Interviewer: The binder covers a mostly helical surface near the N-terminus of the target, a bacterial polyketide cyclase.

The target sequence is MNDIISANKAIVRDFLETAINQGNFDGAAIHFGPRYVQHNPMIGDGVEGIRKHLSELRRQFPELKAEVKRIAADGDLVVAHVHARRSPADPGLAIVDIFRLEDGKLVEHWEVRQSVPDAAVHGNGMF

The starting design, an 86-residue minibinder, is GKKKVDLKIVLRFYKDDDGDFIVILGVVINGKLKLYIALPLKEKKYIKKFEELVEKLREAHKNGASEEELEKIIEELKKVYEEAKK

This is the structural model for those sequences.
């Protein structure tokens, strides 16, 4: 149990780092399962859907960075809380990525997003 | 084959919540994934074992090794994986 959970979290960290921060989709693609089901309505289904989406984002925002703030797993799901910034000056987005894994491979993805505001009603930051 | 194979290797180490290292290793030859490892390592000696065999794989490829020759080194990597998994 704990070994599988630890491996699954590392797979998600490696996927996000490789695909987004390094702009190396082919290197990240080792992590995909035989199918990849997408639930973000703005991203095409399958591996080619996420490939196209990330390629377009990288072209538009070559300094795009995804910083994993925390990561948790339960069963076959991994949940990553991510601060995404299009450039160093961008306040960015808080993204929660949810992945389902089968046999150490990414097979399904959901996502929710929230803009990082200029101000909050508290002093704790958004992360 | 007689022509130079396309070889891509991913080798990375991450720390888990307990401070143990996790190896991520992927080997792709001519577009096909030949080895895929994601494993928590209970002993640090396996870090060096994976690194040495991956370097052996890179050097063999640099020297024009065939897919069959590269696959022999991949079998060595699989043996380290099975040992580390225990």
């Amino acid at each position: 149990m704990n070994d599988i959970i630890s491996a699954n979290k590392a797979i998600v960290r490696d996927f996000l780092e490789t695909a987004i921060n390094q702009g190396n989709f082919d290197g990240a693609a080792i992590h995909f399962g035989p199918r990849y089901v997408q639930h973000n309505p703005m991203i095409g289904d399958g591996v080619e859907g996420i490939r196209k989406h990330l390629s377009e984002l990288r072209r538009q925002f070559p300094e795009l960075k995804a910083e994993v703030k925390r990561i948790a797993a339960d069963g076959d799901l991994v949940v990553a809380h991510v601060h995404a910034r299009r450039s160093p000056a961008d306040p960015g987005l808080a993204i929660v990525d949810i992945f389902r894994l089968e046999d150490g491979k990414l097979v399904e993805h959901w996502e929710v997003r929230q803009s990082v505001p200029d101000a909050a009603v508290h002093g704790n930051g958004m992360f | 084959g007689k022509k130079k194979v396309d070889l891509k290797i991913v080798l990375r180490f991450y720390k888990d919540d307990d401070g143990d290292f996790i190896v991520i290793l992927g080997v792709v030859i001519n577009g096909k994934l030949k080895l895929y490892i994601a494993l928590p390592l209970k002993e640090k000696k396996y870090i060096k074992k994976f690194e040495e065999l991956v370097e052996k794989l890179r050097e063999a490829h640099k020297n024009g090794a065939s897919e069959e020759e590269l696959e022999k080194i991949i079998e060595e990597l699989k043996k380290v994986y099975e040992e580390a998994k225990k």

How do they meet?

Designer: Three binder strands lie across the target's helices, covering nonpolar A10, I11 and I30, with charged D3, K9, D14 and K105 around them. Every structure and binding effect here is predicted by computation, not measured. Each candidate alters the best binder so far, which we call the reference.

Interviewer: Binder Y36, on the third strand, packs against target I30, H31 and K105, and hydrogen-bonds to H31 and the G104 backbone. What is the expected outcome of Y to E at position 36?

Designer: Probably greatly diminished binding, with no reliable placement on the target. Glutamate presumably cannot replace the ring's broad packing surface.

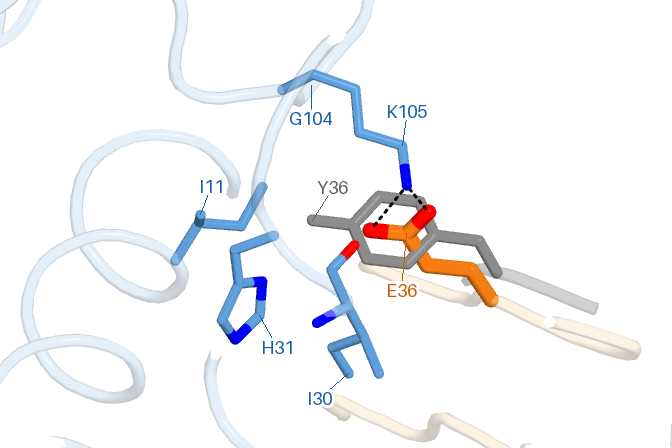
Y to E at position 36 near target I30, H31 and K105, with the old side chain gray, the new one orange and target residues blue. Throughout, dashed lines are the polar contacts of just the one model drawn; a bond that most other predictions lack is treated as absent in the text.

Interviewer: Evaluate Y to R at position 36, replacing the same ring and its hydrogen bonds.

Designer: Predicted affinity decreases. Arginine keeps those partners and adds a hydrogen bond to the target's I30 backbone, while binder I22 reaches target A7. But it puts positive charge beside target K105, and a flexible chain may fit less well than a ring.

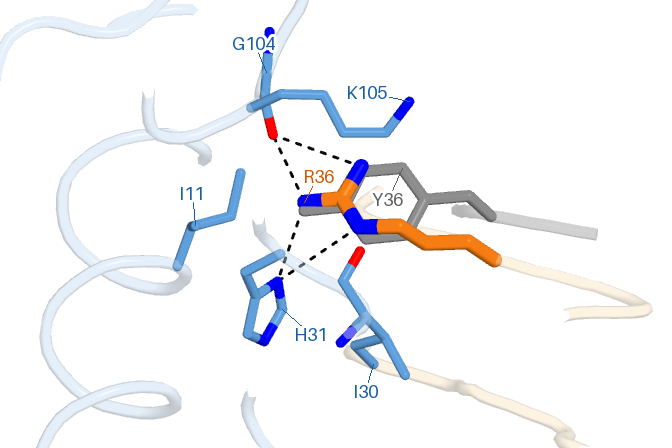
Y to R at position 36, with target I30, H31, G104 and K105.

Interviewer: Further along that strand, binder A38 rests on target I11. What does A to F at position 38 do?

Designer: It sharply weakens predicted binding, and no convincing complex emerges. The space above I11 is probably too tight for a phenyl ring.

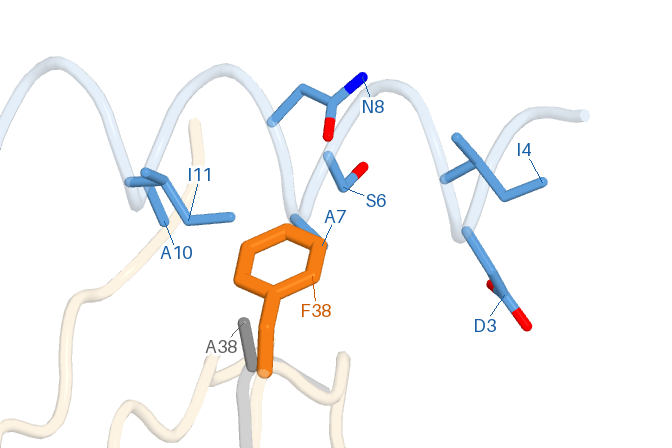
A to F at position 38, laid onto the reference pose, near target A7, A10 and I11.

Interviewer: Back to the tyrosine against target I30, H31 and K105. Does Y to Q at position 36 leave binding unchanged?

Designer: No, predicted binding goes far down. Glutamine touches I30 and K105 but loses H31 and both hydrogen bonds. Binder D16 gains a hold on target S6, apparently too little to compensate.

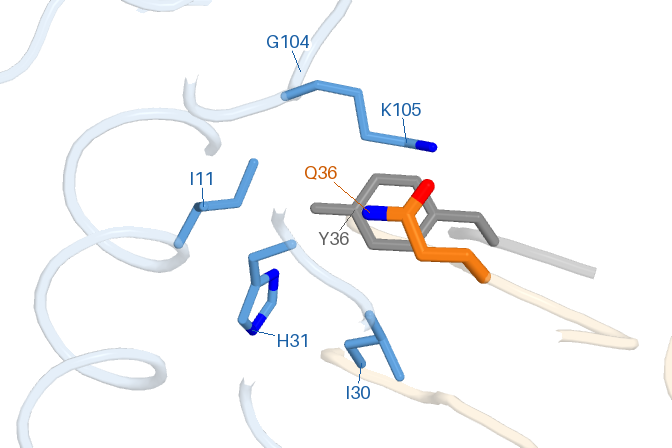
Y to Q at position 36, with target I30, H31, G104 and K105.

Interviewer: Binder P40, on the third strand, packs against target D3. Briefly, what is the expected effect of P to V at position 40?

Designer: It is expected to enhance binding, so this candidate becomes the reference. Valine still touches D3, and binder D16 now packs against target S6. Those small differences don't clearly explain the gain.

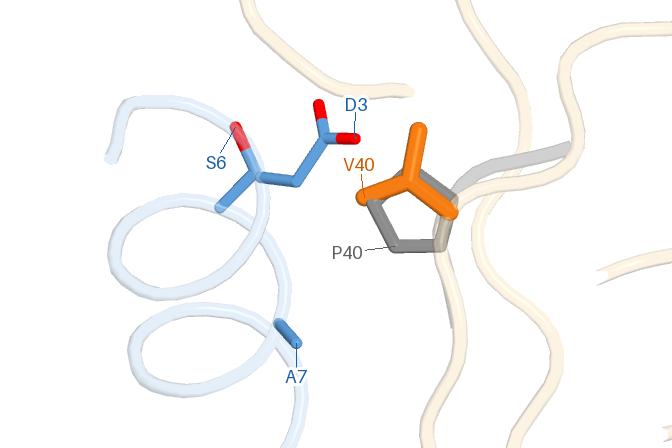
P to V at position 40, beside target D3, S6 and A7.

Interviewer: Binder I22, on the second strand, touches target S6 and A10, while binder K42, in a loop, forms a salt bridge with target D3. What is your estimate for I to V at position 22 together with K to R at position 42?

Designer: The pair strengthens binding, by this estimate, and both are carried forward. Valine adds target A7 to its contacts, and arginine keeps the salt bridge. The smaller side chain may let the strand settle closer, but neither substitution can be credited alone.

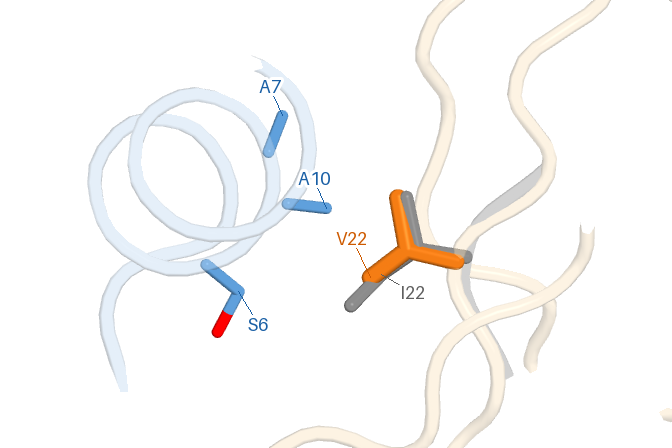
I to V at position 22, against target S6, A7 and A10.

Interviewer: On the first strand, binder V10 packs against target G27 and I30. What outcome is expected from V to H at position 10?

Designer: Probably improved binding, giving a new reference. Histidine hydrogen-bonds to target D14 and packs against D14, T18 and I30. A ring that both packs and donates a hydrogen bond seems to suit this mixed patch, even though salt bridges from binder K8 to target D26 and binder R12 to target D14 disappear.

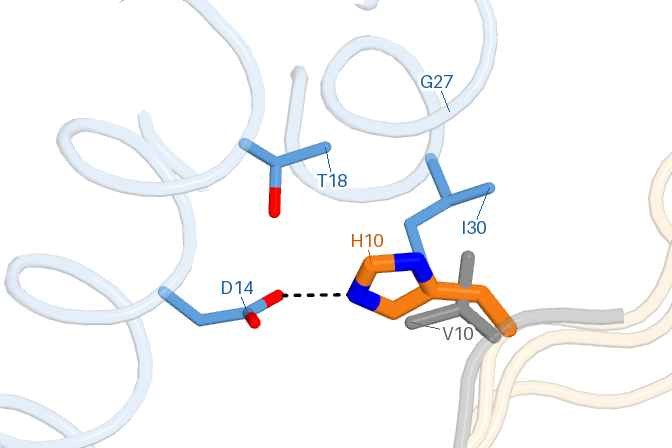
V to H at position 10, among target D14, T18, G27 and I30.

Interviewer: Binder D16, on the same strand, packs against and hydrogen-bonds to target S6. Evaluate D to N at position 16.

Designer: There is no discernible effect on predicted affinity, so aspartate stays. Asparagine loses the packing but keeps the hydrogen bond, suggesting the charge is dispensable.

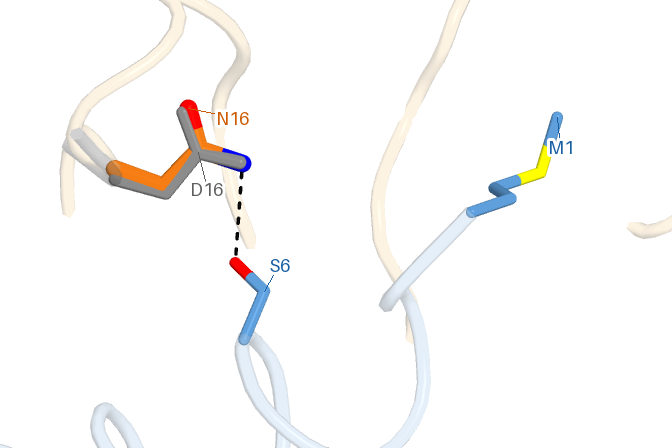
D to N at position 16, near target M1 and S6.

Interviewer: Binder L33, on the third strand, leans on target I30. What does L to S at position 33 do?

Designer: Nothing notable; modelled binding holds steady and the reference stands. Serine makes no lasting contact with the target, so leucine's contribution appears minor.

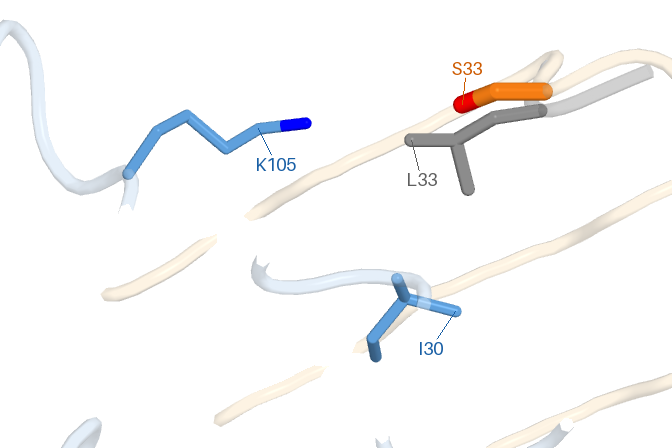
L to S at position 33, near target I30 and K105.

Interviewer: Binder Y36 still sits against target I30, H31 and K105. Does Y to D at position 36 leave binding unchanged?

Designer: No, predicted binding goes down. Aspartate forms a salt bridge with K105, but the ring's packing and hydrogen bonds vanish, and binder L33 loses target I30. One charge pair seems a poor exchange for all that.

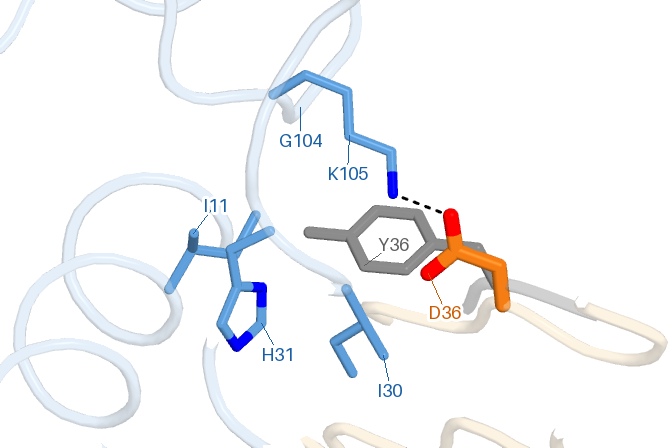
Y to D at position 36, with target I30, H31, G104 and K105.

Interviewer: In a loop, binder D17 pairs with target K9. In short, what should D to E at position 17 do?

Designer: It is expected to have no real effect, and isn't kept. The salt bridge survives, probably because the loop and the lysine can accommodate either length.

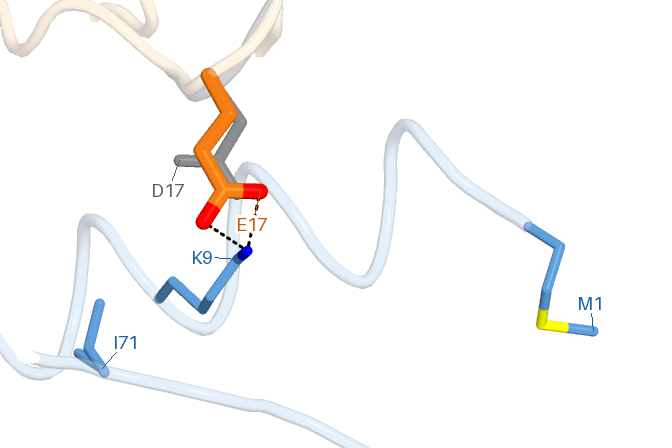
D to E at position 17, near target M1 and K9.

Interviewer: Binder G26, on the second strand, only grazes target I30. Does G to M at position 26 strengthen, weaken or preserve binding?

Designer: It weakens binding, by this estimate. Methionine packs against target I30 and H31, and binder R12 gains bonds to target D14 and T18, but binder H10 loses I30. The added bulk may crowd its neighbours out of a better arrangement.

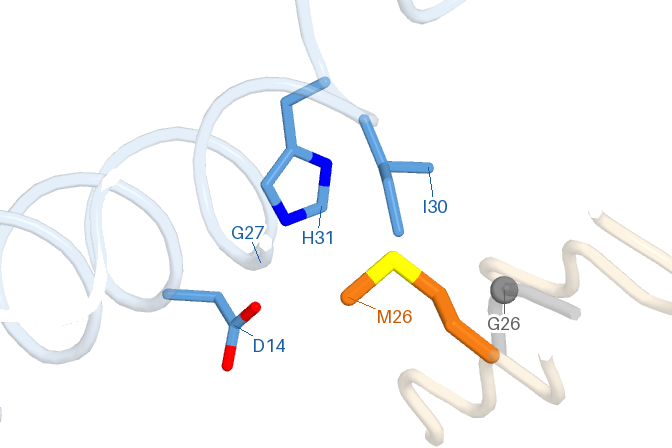
G to M at position 26, with target G27, I30 and H31.

Interviewer: Return to the leucine on target I30. What is the expected outcome of L to I at position 33?

Designer: Probably unchanged binding, so leucine remains. Isoleucine also packs against I30 and, like serine, points to a tolerant position.

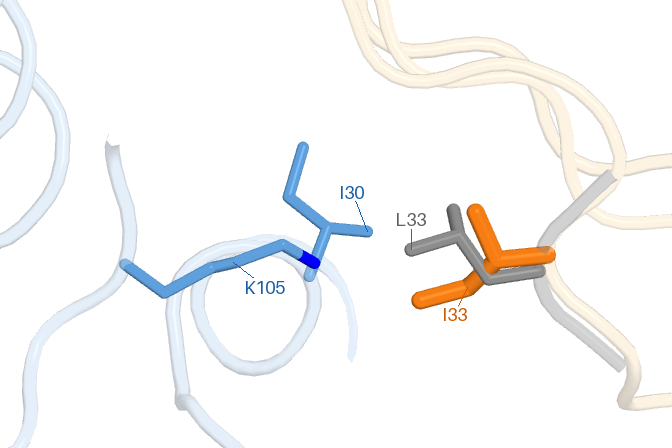
L to I at position 33, near target I30 and K105.

Interviewer: Binder I24, on the second strand, packs against target A10, I11 and D14. Evaluate I to K at position 24.

Designer: Predicted affinity decreases steeply, and the binder finds no dependable pose. Although D14 offers an opposite charge, lysine would probably bury its own against nonpolar A10 and I11.

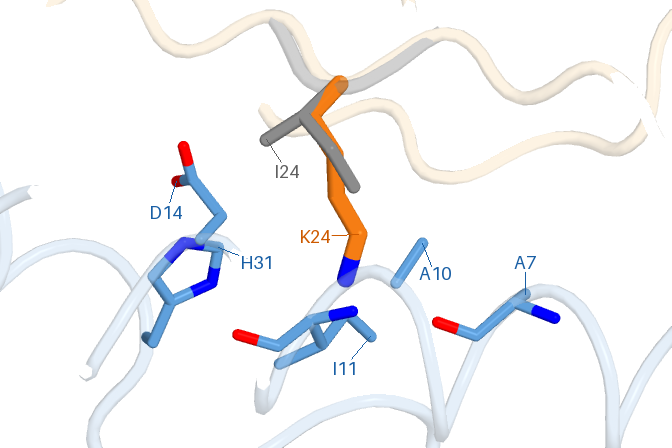
I to K at position 24, laid onto the reference pose, near target A10, I11 and D14.

Interviewer: Binder R12, on the first strand, hydrogen-bonds to target Q22. What does R to K at position 12 do?

Designer: Nothing notable in the prediction, and arginine stays. Lysine only brushes target D14 and Q22, so that hydrogen bond seems to add little.

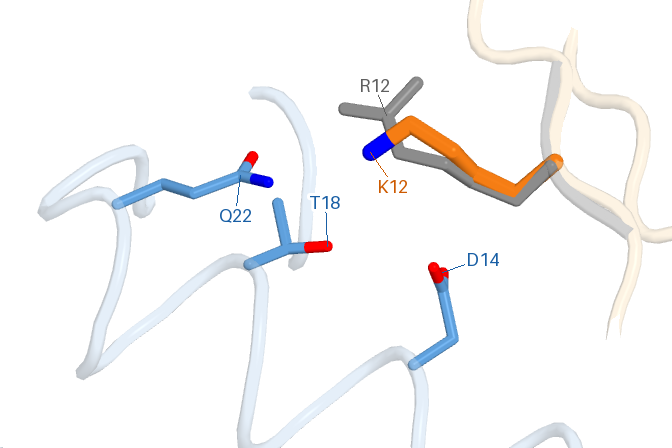
R to K at position 12, near target D14, T18 and Q22.

Interviewer: Binder V40 touches target D3. Does V to P at position 40, restoring the original residue, leave binding unchanged?

Designer: Yes, predicted binding is about the same, and the reference keeps valine. Proline touches target D3 and S6, while binder V22 loses target A7. Valine's earlier advantage may depend on the surrounding sequence, which has since changed.

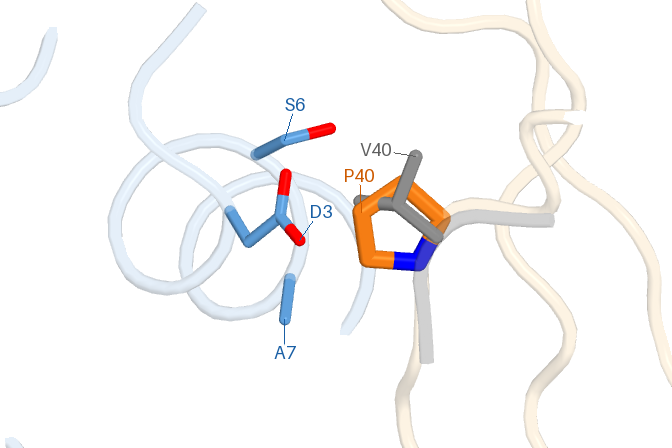
V to P at position 40, beside target D3, S6 and A7.

Interviewer: Binder V22 packs against target S6, A7 and A10, and binder Y36 against target I30, H31 and K105. What is the expected effect of V to F at position 22 with Y to S at position 36?

Designer: They are expected to diminish binding greatly. Phenylalanine keeps valine's partners, but serine offers only a hydrogen bond to K105. Binder D16 and D17 also lose target S6 and K9. Removing tyrosine fits the earlier losses, though phenylalanine may share the blame.

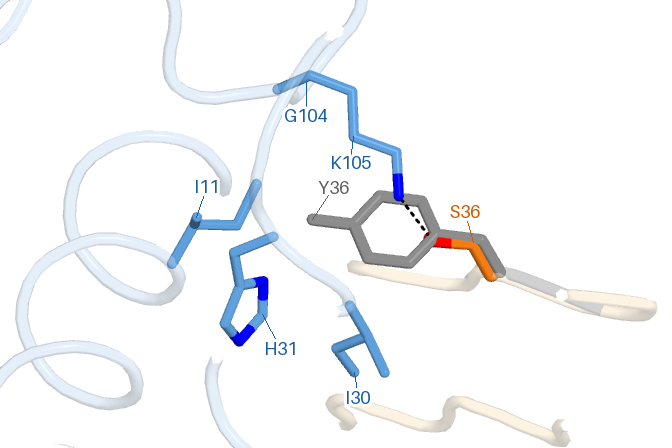
Y to S at position 36, with target I30, H31, G104 and K105.

Interviewer: Which design is best overall?

Designer: The one carrying H10, V22, V40 and R42. It has a confidently modelled interface and is predicted to bind far better than the start.

Its sequence is GKKKVDLKIHLRFYKDDDGDFVVILGVVINGKLKLYIALVLREKKYIKKFEELVEKLREAHKNGASEEELEKIIEELKKVYEEAKK

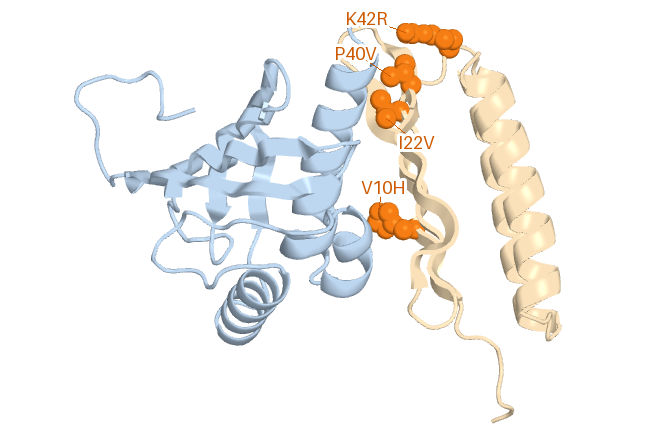
The final complex, with the target pale blue, the binder pale orange and side chains that differ from the start as orange spheres.

Interviewer: What does this target want from a binder?

Designer: The predictions favor a closely fitted core: tyrosine at binder position 36 against target I30, H31, G104 and K105, nonpolar isoleucine at 24 over target A10 and I11, and little bulk at 26 and 38. They also favor histidine at 10, bonding to target D14. Valine at 22 and arginine at 42 are supported as a pair, while 40 accepts valine or proline in the final setting.

The edges look more forgiving. Position 16 takes either hydrogen-bonding residue tried, 17 either acid, 12 either arginine or lysine, and 33 even serine. The predictions argue against charge at 24, large side chains at 26 or 38, and trading the tyrosine at 36 for a polar or charged side chain, even one that gains a salt bridge.